Client: How does a nanobody grip a site made largely of strands, with backbone groups that need hydrogen-bond partners, greasy side chains and scattered charges? My target is dynein light chain from the Chlorella clade.

Target sequence: MAKYPLVAASDCSVDVKQDVVDVCVTACERHGADVEKCTQTIKEALDKRWGGPWHVVVGRAFAFEITHECKHFLHIFVGGTTGVLVWKL

Starting nanobody: QVQLVESGGRLVQTGGSLRLSCAASGDTSRTEFYGWFRQAPGKEREFVAAISRSGGSTYYADSVAGRFTISRDNAKNTVALQMNSLKPEDTAIYYCAAIVKIREYLHRLYWGQGTQVTVSS

In silico complex, binder last:
């Protein structure tokens, strides 16, 4: 049974959130354990779709404190153990 | 500032149960996420379970799904992890984490100090 991702936190509008979630899930499914390619794929897609610059972190566990453009922040868990953090600034 | 304090970690036998609690204090009004992570000796810290701000969405690592339950207690500032059917592999320091919206343009993840869980055979 496919595991549904969890958006841990976001201030994105509904349309932006849906698209960002799709981008993150698709990249993580495509690249699996290759987090470097996953990170690069997500950034390229977000910069293209929503304008840049976006910033992306992918990892199992990390702390963060980030300043971001309002309505352009999202943190999500996918694939059981993978955290993805994206923001625009 | 937000402070997170875990409690409840102890030695238990394989097959046993244990309930961890995480108390959040400080300015918690803008907390958006609570999660549990763990770190076994010599391993990277890994995700265990998460619960949304509203409590309506939960998410579990495959290794604990069906055995662990994350919940918010009746008080909004407390998160619990009910751990059943414990295995030696669950031995780790368990950390609470929270994401807080400090300002409209600033988010921060906070970590607690951890509580030790040891599962003996």
């Amino acid at each position: 049974m496919a595991k549904y991702p969890l958006v841990a936190a976001s201030d994105c509008s509904v349309d932006v959130k849906q698209d960002v979630v799709d981008v993150c899930v698709t990249a993580c499914e495509r690249h699996g354990a290759d987090v470097e390619k996953c990170t690069q794929t997500i950034k390229e897609a977000l910069d293209k779709r929503w304008g840049g610059p976006w910033h992306v972190v992918v990892g199992r566990a990390f702390a963060f404190e980030i300043t971001h453009e309002c309505k352009h922040f999202l943190h999500i868990f996918v694939g059981g153990t993978t955290g993805v953090l994206v923001w625009k600034l | 500032q937000v402070q997170l304090v875990e409690s409840g970690g102890r030695l238990v036998q394989t097959g046993g149960s244990l309930r961890l609690s995480c108390a959040a204090s400080g300015d918690t009004s803008r907390t958006e996420f609570y999660g549990w992570f763990r770190q076994a000796p010599g391993k990277e810290r890994e995700f265990v379970a998460a619960i949304s701000r509203s409590g309506g969405s939960t998410y579990y690592a495959d290794s604990v799904a069906g055995r662990f339950t994350i919940s918010r207690d009746n008080a909004k500032n407390t998160v619990a992890l009910q751990m059943n059917s414990l295995k030696p592999e669950d031995t780790a320091i368990y950390y609470c984490a929270a994401i807080v919206k400090i300002r409209e343009y600033l988010h921060r993840l906070y970590w607690g100090q951890g509580t030790q869980v040891t599962v003996s055979s």

Consultant: It has to suit both backbone and side chains. The structures and binding outcomes here are model predictions, so experiments might disagree. Numbering is sequential along each chain, with no antibody scheme. Mutated residues are always the binder's, and their partners the target's.

Client: Take E32M, F33Y, I99S and H107V. E32 touches target A9; F33, A8 and F77; I99, A9, F64 and H75. H107 hydrogen-bonds to I66 and H68 and rests against H68 and F73. Harmful or helpful?

Consultant: Very harmful, the prediction says, and no reliable complex emerges. Shrinking I99 and H107 may remove important packing, but the mutations aren't separated.

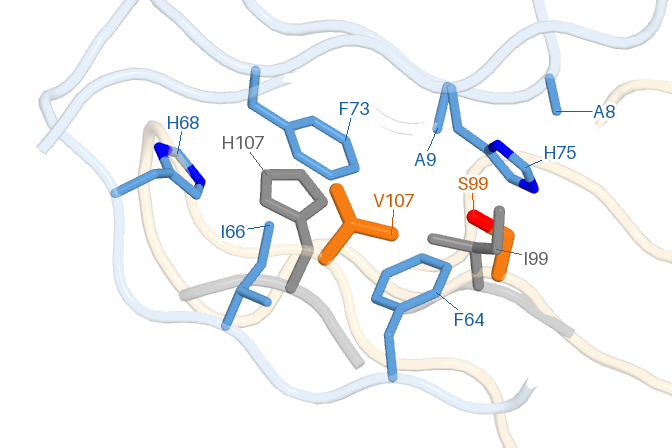
H107V and I99S overlaid on the parent's pose near target F64, H68 and F73, with old side chains gray, new ones orange and target residues blue. Dashes in these pictures mark polar contacts in a single prediction; some don't hold up in repeat predictions, and the text doesn't count them.

Client: In CDR3, Y105 pairs its backbone with target H68's. What would you expect from Y105N?

Consultant: Stronger predicted binding, making this the parent sequence. The backbone bond stays, while binder H107 loses its packing against H68. The ring seems dispensable, though the contacts don't explain the gain.

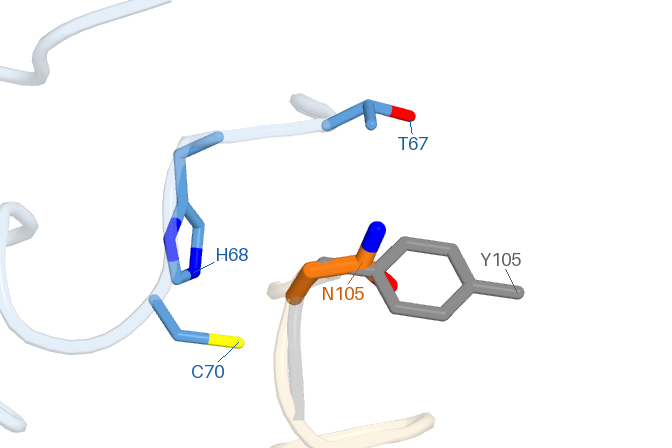
Y105N beside target T67, H68 and C70.

Client: Do Y59D, N105P, L106M and R108T reduce affinity? Y59 contacts target K3, L6, F77 and G80; N105 bonds to H68; L106 touches E65 and I66; R108 salt-bridges E65.

Consultant: Yes, predicted affinity falls sharply, with no dependable pose. Proline lacks a backbone NH and threonine cannot form the salt bridge; either might contribute.

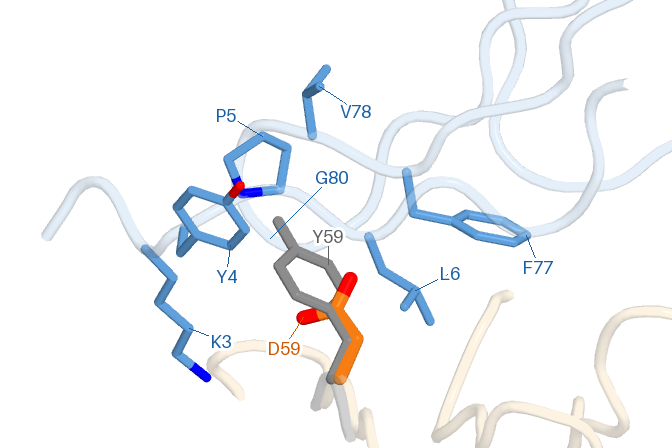
Y59D overlaid on the parent's pose near target K3, L6 and F77.

Client: L109 lies against target A63 and F64, pairing backbones with F64. Which way does L109F move binding?

Consultant: Steeply downward in the model, which finds no convincing placement. The ring may be hard to accommodate in this parent.

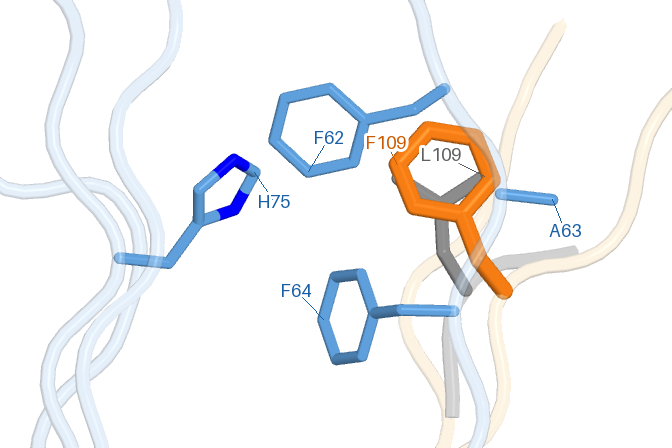
L109F near target A63, F64 and H75.

Client: With L106 against target E65 and I66, and R108 salt-bridging E65, does L106V plus R108K lose or gain affinity?

Consultant: It gains greatly in predicted affinity and becomes the parent sequence. V106 touches T67 instead, and K108 keeps the bridge. A compact, β-branched valine may suit strand pairing, but neither mutation can be credited alone.

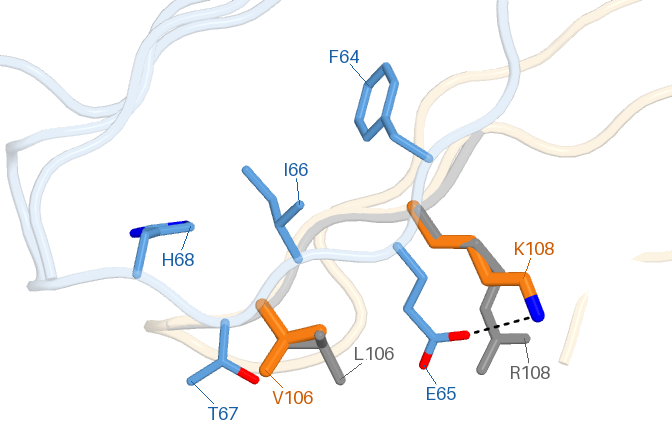
L106V and R108K along target E65, I66 and T67.

Client: Consider N105H, V106Y, H107Y and L109F, where the parent meets target H68, T67, I66 and F64, respectively. The consequence?

Consultant: Decline, and a large one by prediction. No trustworthy pose appears; so much added bulk might crowd CDR3.

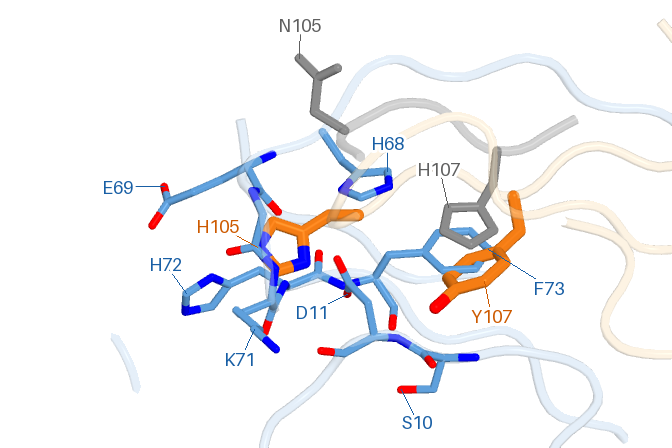
H107Y and N105H overlaid on the parent's pose near target H68, C70 and F73.

Client: Are F33D, Y59I, I99V and L109V harmful or helpful? F33 touches target A8 and F77; Y59, now just L6; I99, A9, F64 and H75; L109, A63 and F64.

Consultant: Apparently very harmful, with no settled complex predicted. Every side chain shrinks, and aspartate brings charge to a greasy patch, possibly undermining the packing.

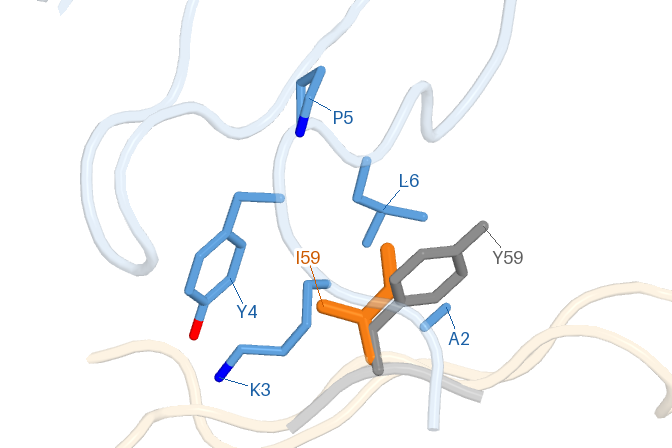
Y59I overlaid on the parent's pose near target P5 and L6.

Client: What should G55D, E104D, N105Y and K108E do? G55 has no lasting partner, E104 grazes target D11, H68 and C70, N105 bonds to H68, and K108 bridges to E65.

Consultant: Probably weaken binding greatly; the model cannot place this mutant reliably. Repulsion between E108 and target E65 is one plausible cause.

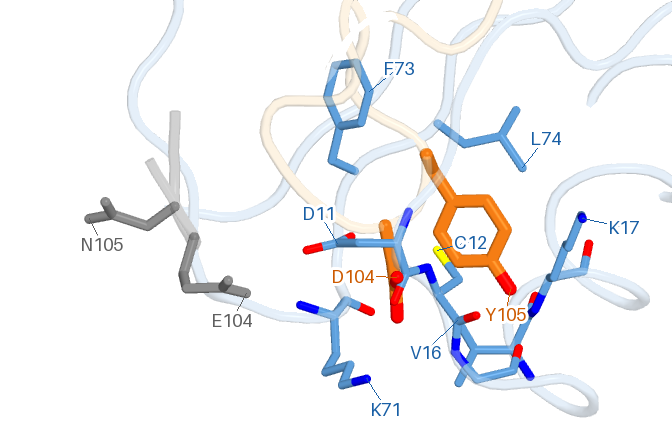
N105Y and E104D overlaid on the parent's pose near target D11, K71 and F73.

Client: V106 touches target T67, and L109 touches A63 and F64. Do V106R and L109Y reduce affinity?

Consultant: Yes, predicted affinity decreases. R106 trades T67 for a salt bridge to E65, while Y109 keeps leucine's contacts. The added bridge seemingly fails to offset some cost of the larger residues.

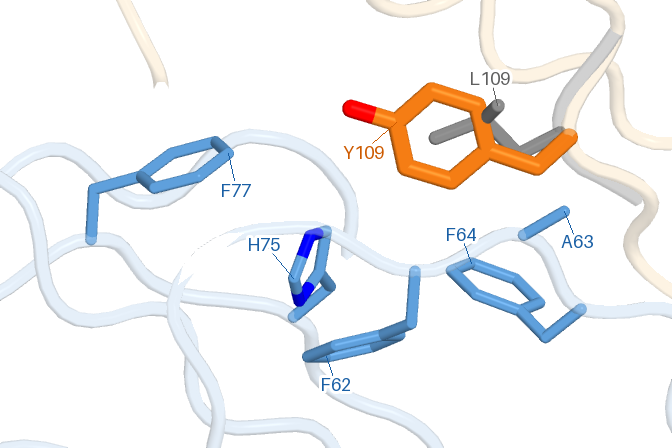
L109Y near target A63, F64 and F77.

Client: Which direction for F33Y, T58Q, V106T and L109I? F33 meets target A8 and F77, T58 brushes M1, V106 meets T67, and L109 meets A63 and F64.

Consultant: Far downward, as computed. Y33 swaps F77 for L6, Q58 has no stable partner, and I109 keeps the old contacts. T106 adds I66 and a hydrogen bond to T67. These contacts offer no clear explanation.

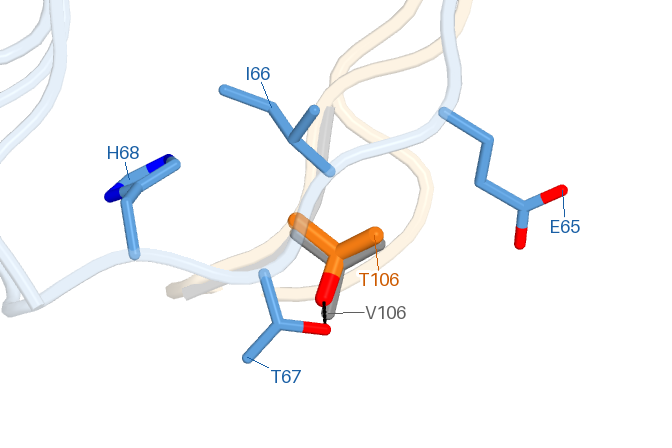
V106T beside target I66 and T67.

Client: L109 still sits against target A63 and F64. Does L109F alone lose or gain on the current parent sequence?

Consultant: It loses heavily in the prediction, again without a credible pose. The mutations at 106 and 108 apparently don't help accommodate the ring.

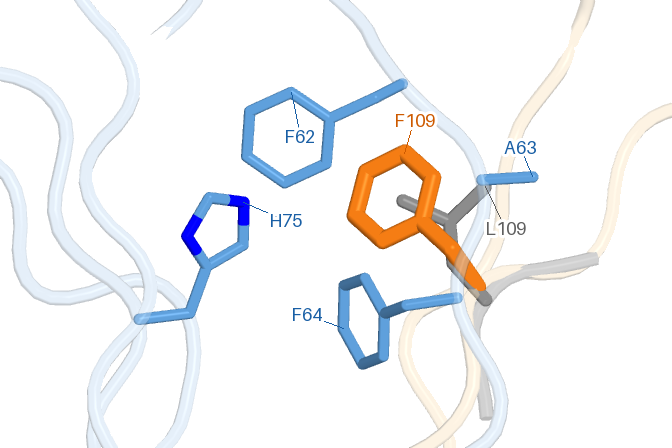
L109F overlaid on the parent's pose near target A63 and F64.

Client: And V106Y alone, replacing the valine against target T67?

Consultant: Decline, predicted to be large. Y106 leaves T67, packs against E65 and I66 and hydrogen-bonds to E65; binder H107 regains its H68 packing. More contacts needn't mean a better fit, and this position may prefer something compact.

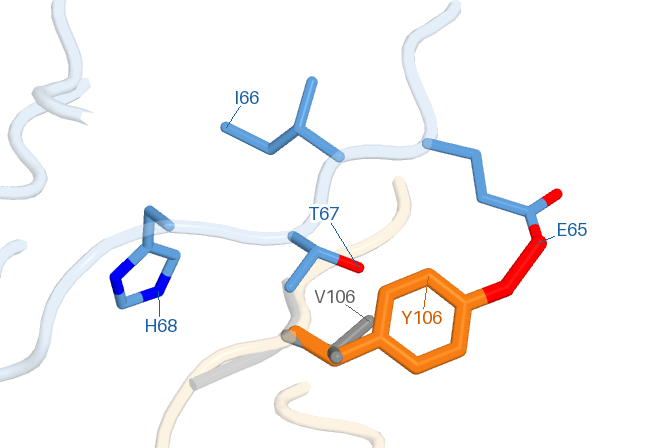
V106Y beside target E65, I66 and T67.

Client: Are E32P, Y59L, N105K and H107Y harmful or helpful? E32 touches target A9, Y59 touches L6, N105 bonds to H68, and H107 engages I66, H68 and F73.

Consultant: Very harmful, by prediction. The binder shifts. L59 adds F77 and G80, and K105 adds C70, but P32 and I99 lose A9, Y107 lacks the H68 hydrogen bond, and binder E44 loses its bridge to target R60. Those losses may outweigh the gains.

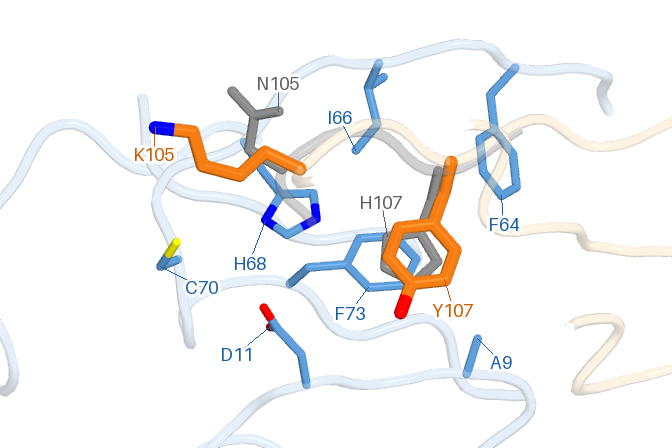
H107Y and N105K near target I66, H68, C70 and F73.

Client: What would you expect from T28I, F33S, Y59K and L109F? T28 has no regular partner; F33 touches target A8 and F77; Y59, L6; L109, A63 and F64.

Consultant: Stronger predicted binding, so this becomes the parent sequence. S33 hydrogen-bonds to A8's backbone. K59 bonds to the backbones of Y4 and G79 while lying along L6, F77 and V78, as suits lysine's greasy stem and charged tip. Binder F47 gains target T81, and binder A50 gains F77. I28 remains unengaged, and F109 keeps leucine's contacts. Removing rings at 33 and 59 may let the binder settle so that F109 fits, though no mutation is isolated.

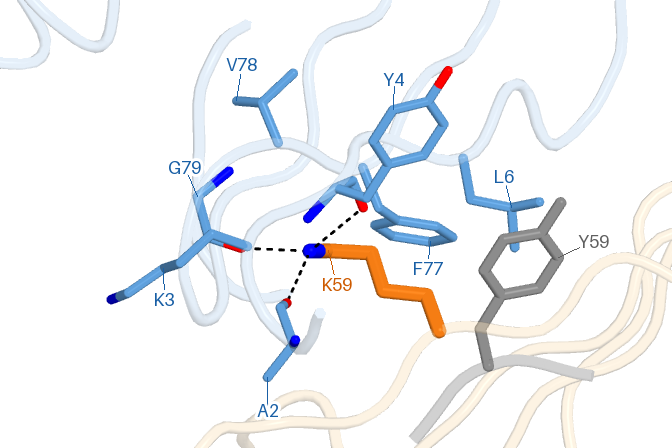
Y59K near target Y4, L6, F77 and G79.

Client: In CDR2, A50 touches target F77. Does A50V reduce affinity?

Consultant: No, predicted affinity is about steady, and the parent stays. Valine also reaches L6, so there seems to be room but little reward.

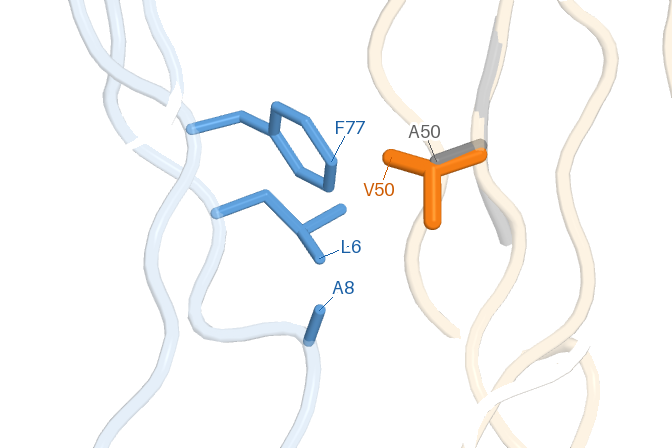
A50V near target L6, A8 and F77.

Client: Which direction for I51M, I102M, N105R and F109L? I51 skims target L6, I102 touches E65, N105 contacts H68 and C70, and F109 meets A63 and F64.

Consultant: Downward, in the model. M51 and L109 keep the same partners, but M102 leaves E65. R105 retains backbone pairing and C70 while losing packing and another hydrogen bond with H68. Those losses could explain the decline.

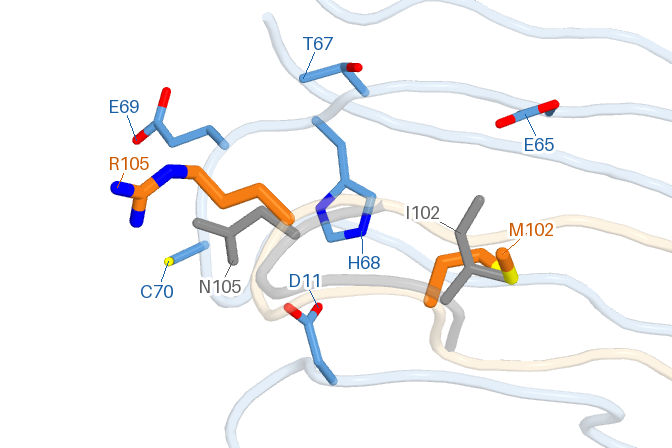
N105R and I102M near target E65, H68 and C70.

Client: Which design comes out best overall?

Consultant: The one carrying T28I, F33S, Y59K, Y105N, L106V, R108K and L109F. Its interface is confidently modelled, and its predicted binding is far better than the starting nanobody's.

Final sequence: QVQLVESGGRLVQTGGSLRLSCAASGDISRTESYGWFRQAPGKEREFVAAISRSGGSTKYADSVAGRFTISRDNAKNTVALQMNSLKPEDTAIYYCAAIVKIRENVHKFYWGQGTQVTVSS

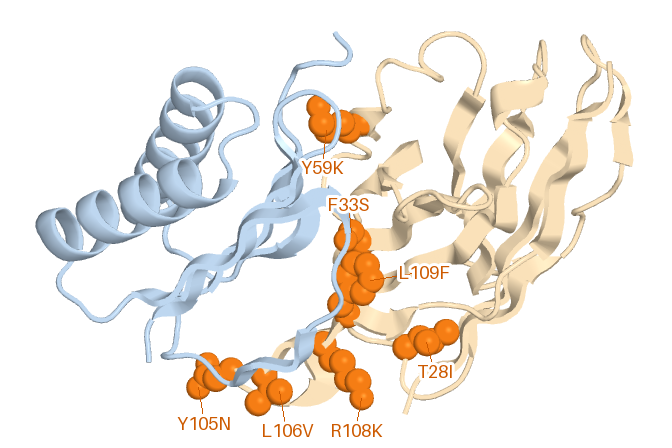
The final complex, with target pale blue, binder pale orange and side chains that differ from the start as orange spheres.

Client: What does this target want from a binder?

Consultant: The predictions favor a CDR3 whose positions 105, 107 and 109 pair backbones with target H68, I66 and F64. They favor asparagine at 105, compact valine at 106, histidine at 107 and a positive charge at 108 facing E65. Position 109 suits leucine, or phenylalanine in company with the mutations at 28, 33 and 59.

Elsewhere, binder F37, F47, A50 and I99 supply hydrophobic cover around target F77 and F64, S33 and K59 hydrogen-bond to target backbone, and binder E44 and D62 meet target R60 and K3. Most of these preferences rest on grouped mutations or modelled contacts alone.

The predictions argue against tyrosine at 106, L109F by itself and, less certainly, losing the positive charge at 108. Extra contacts are no guarantee, and a side chain's value can depend on the rest of the binder.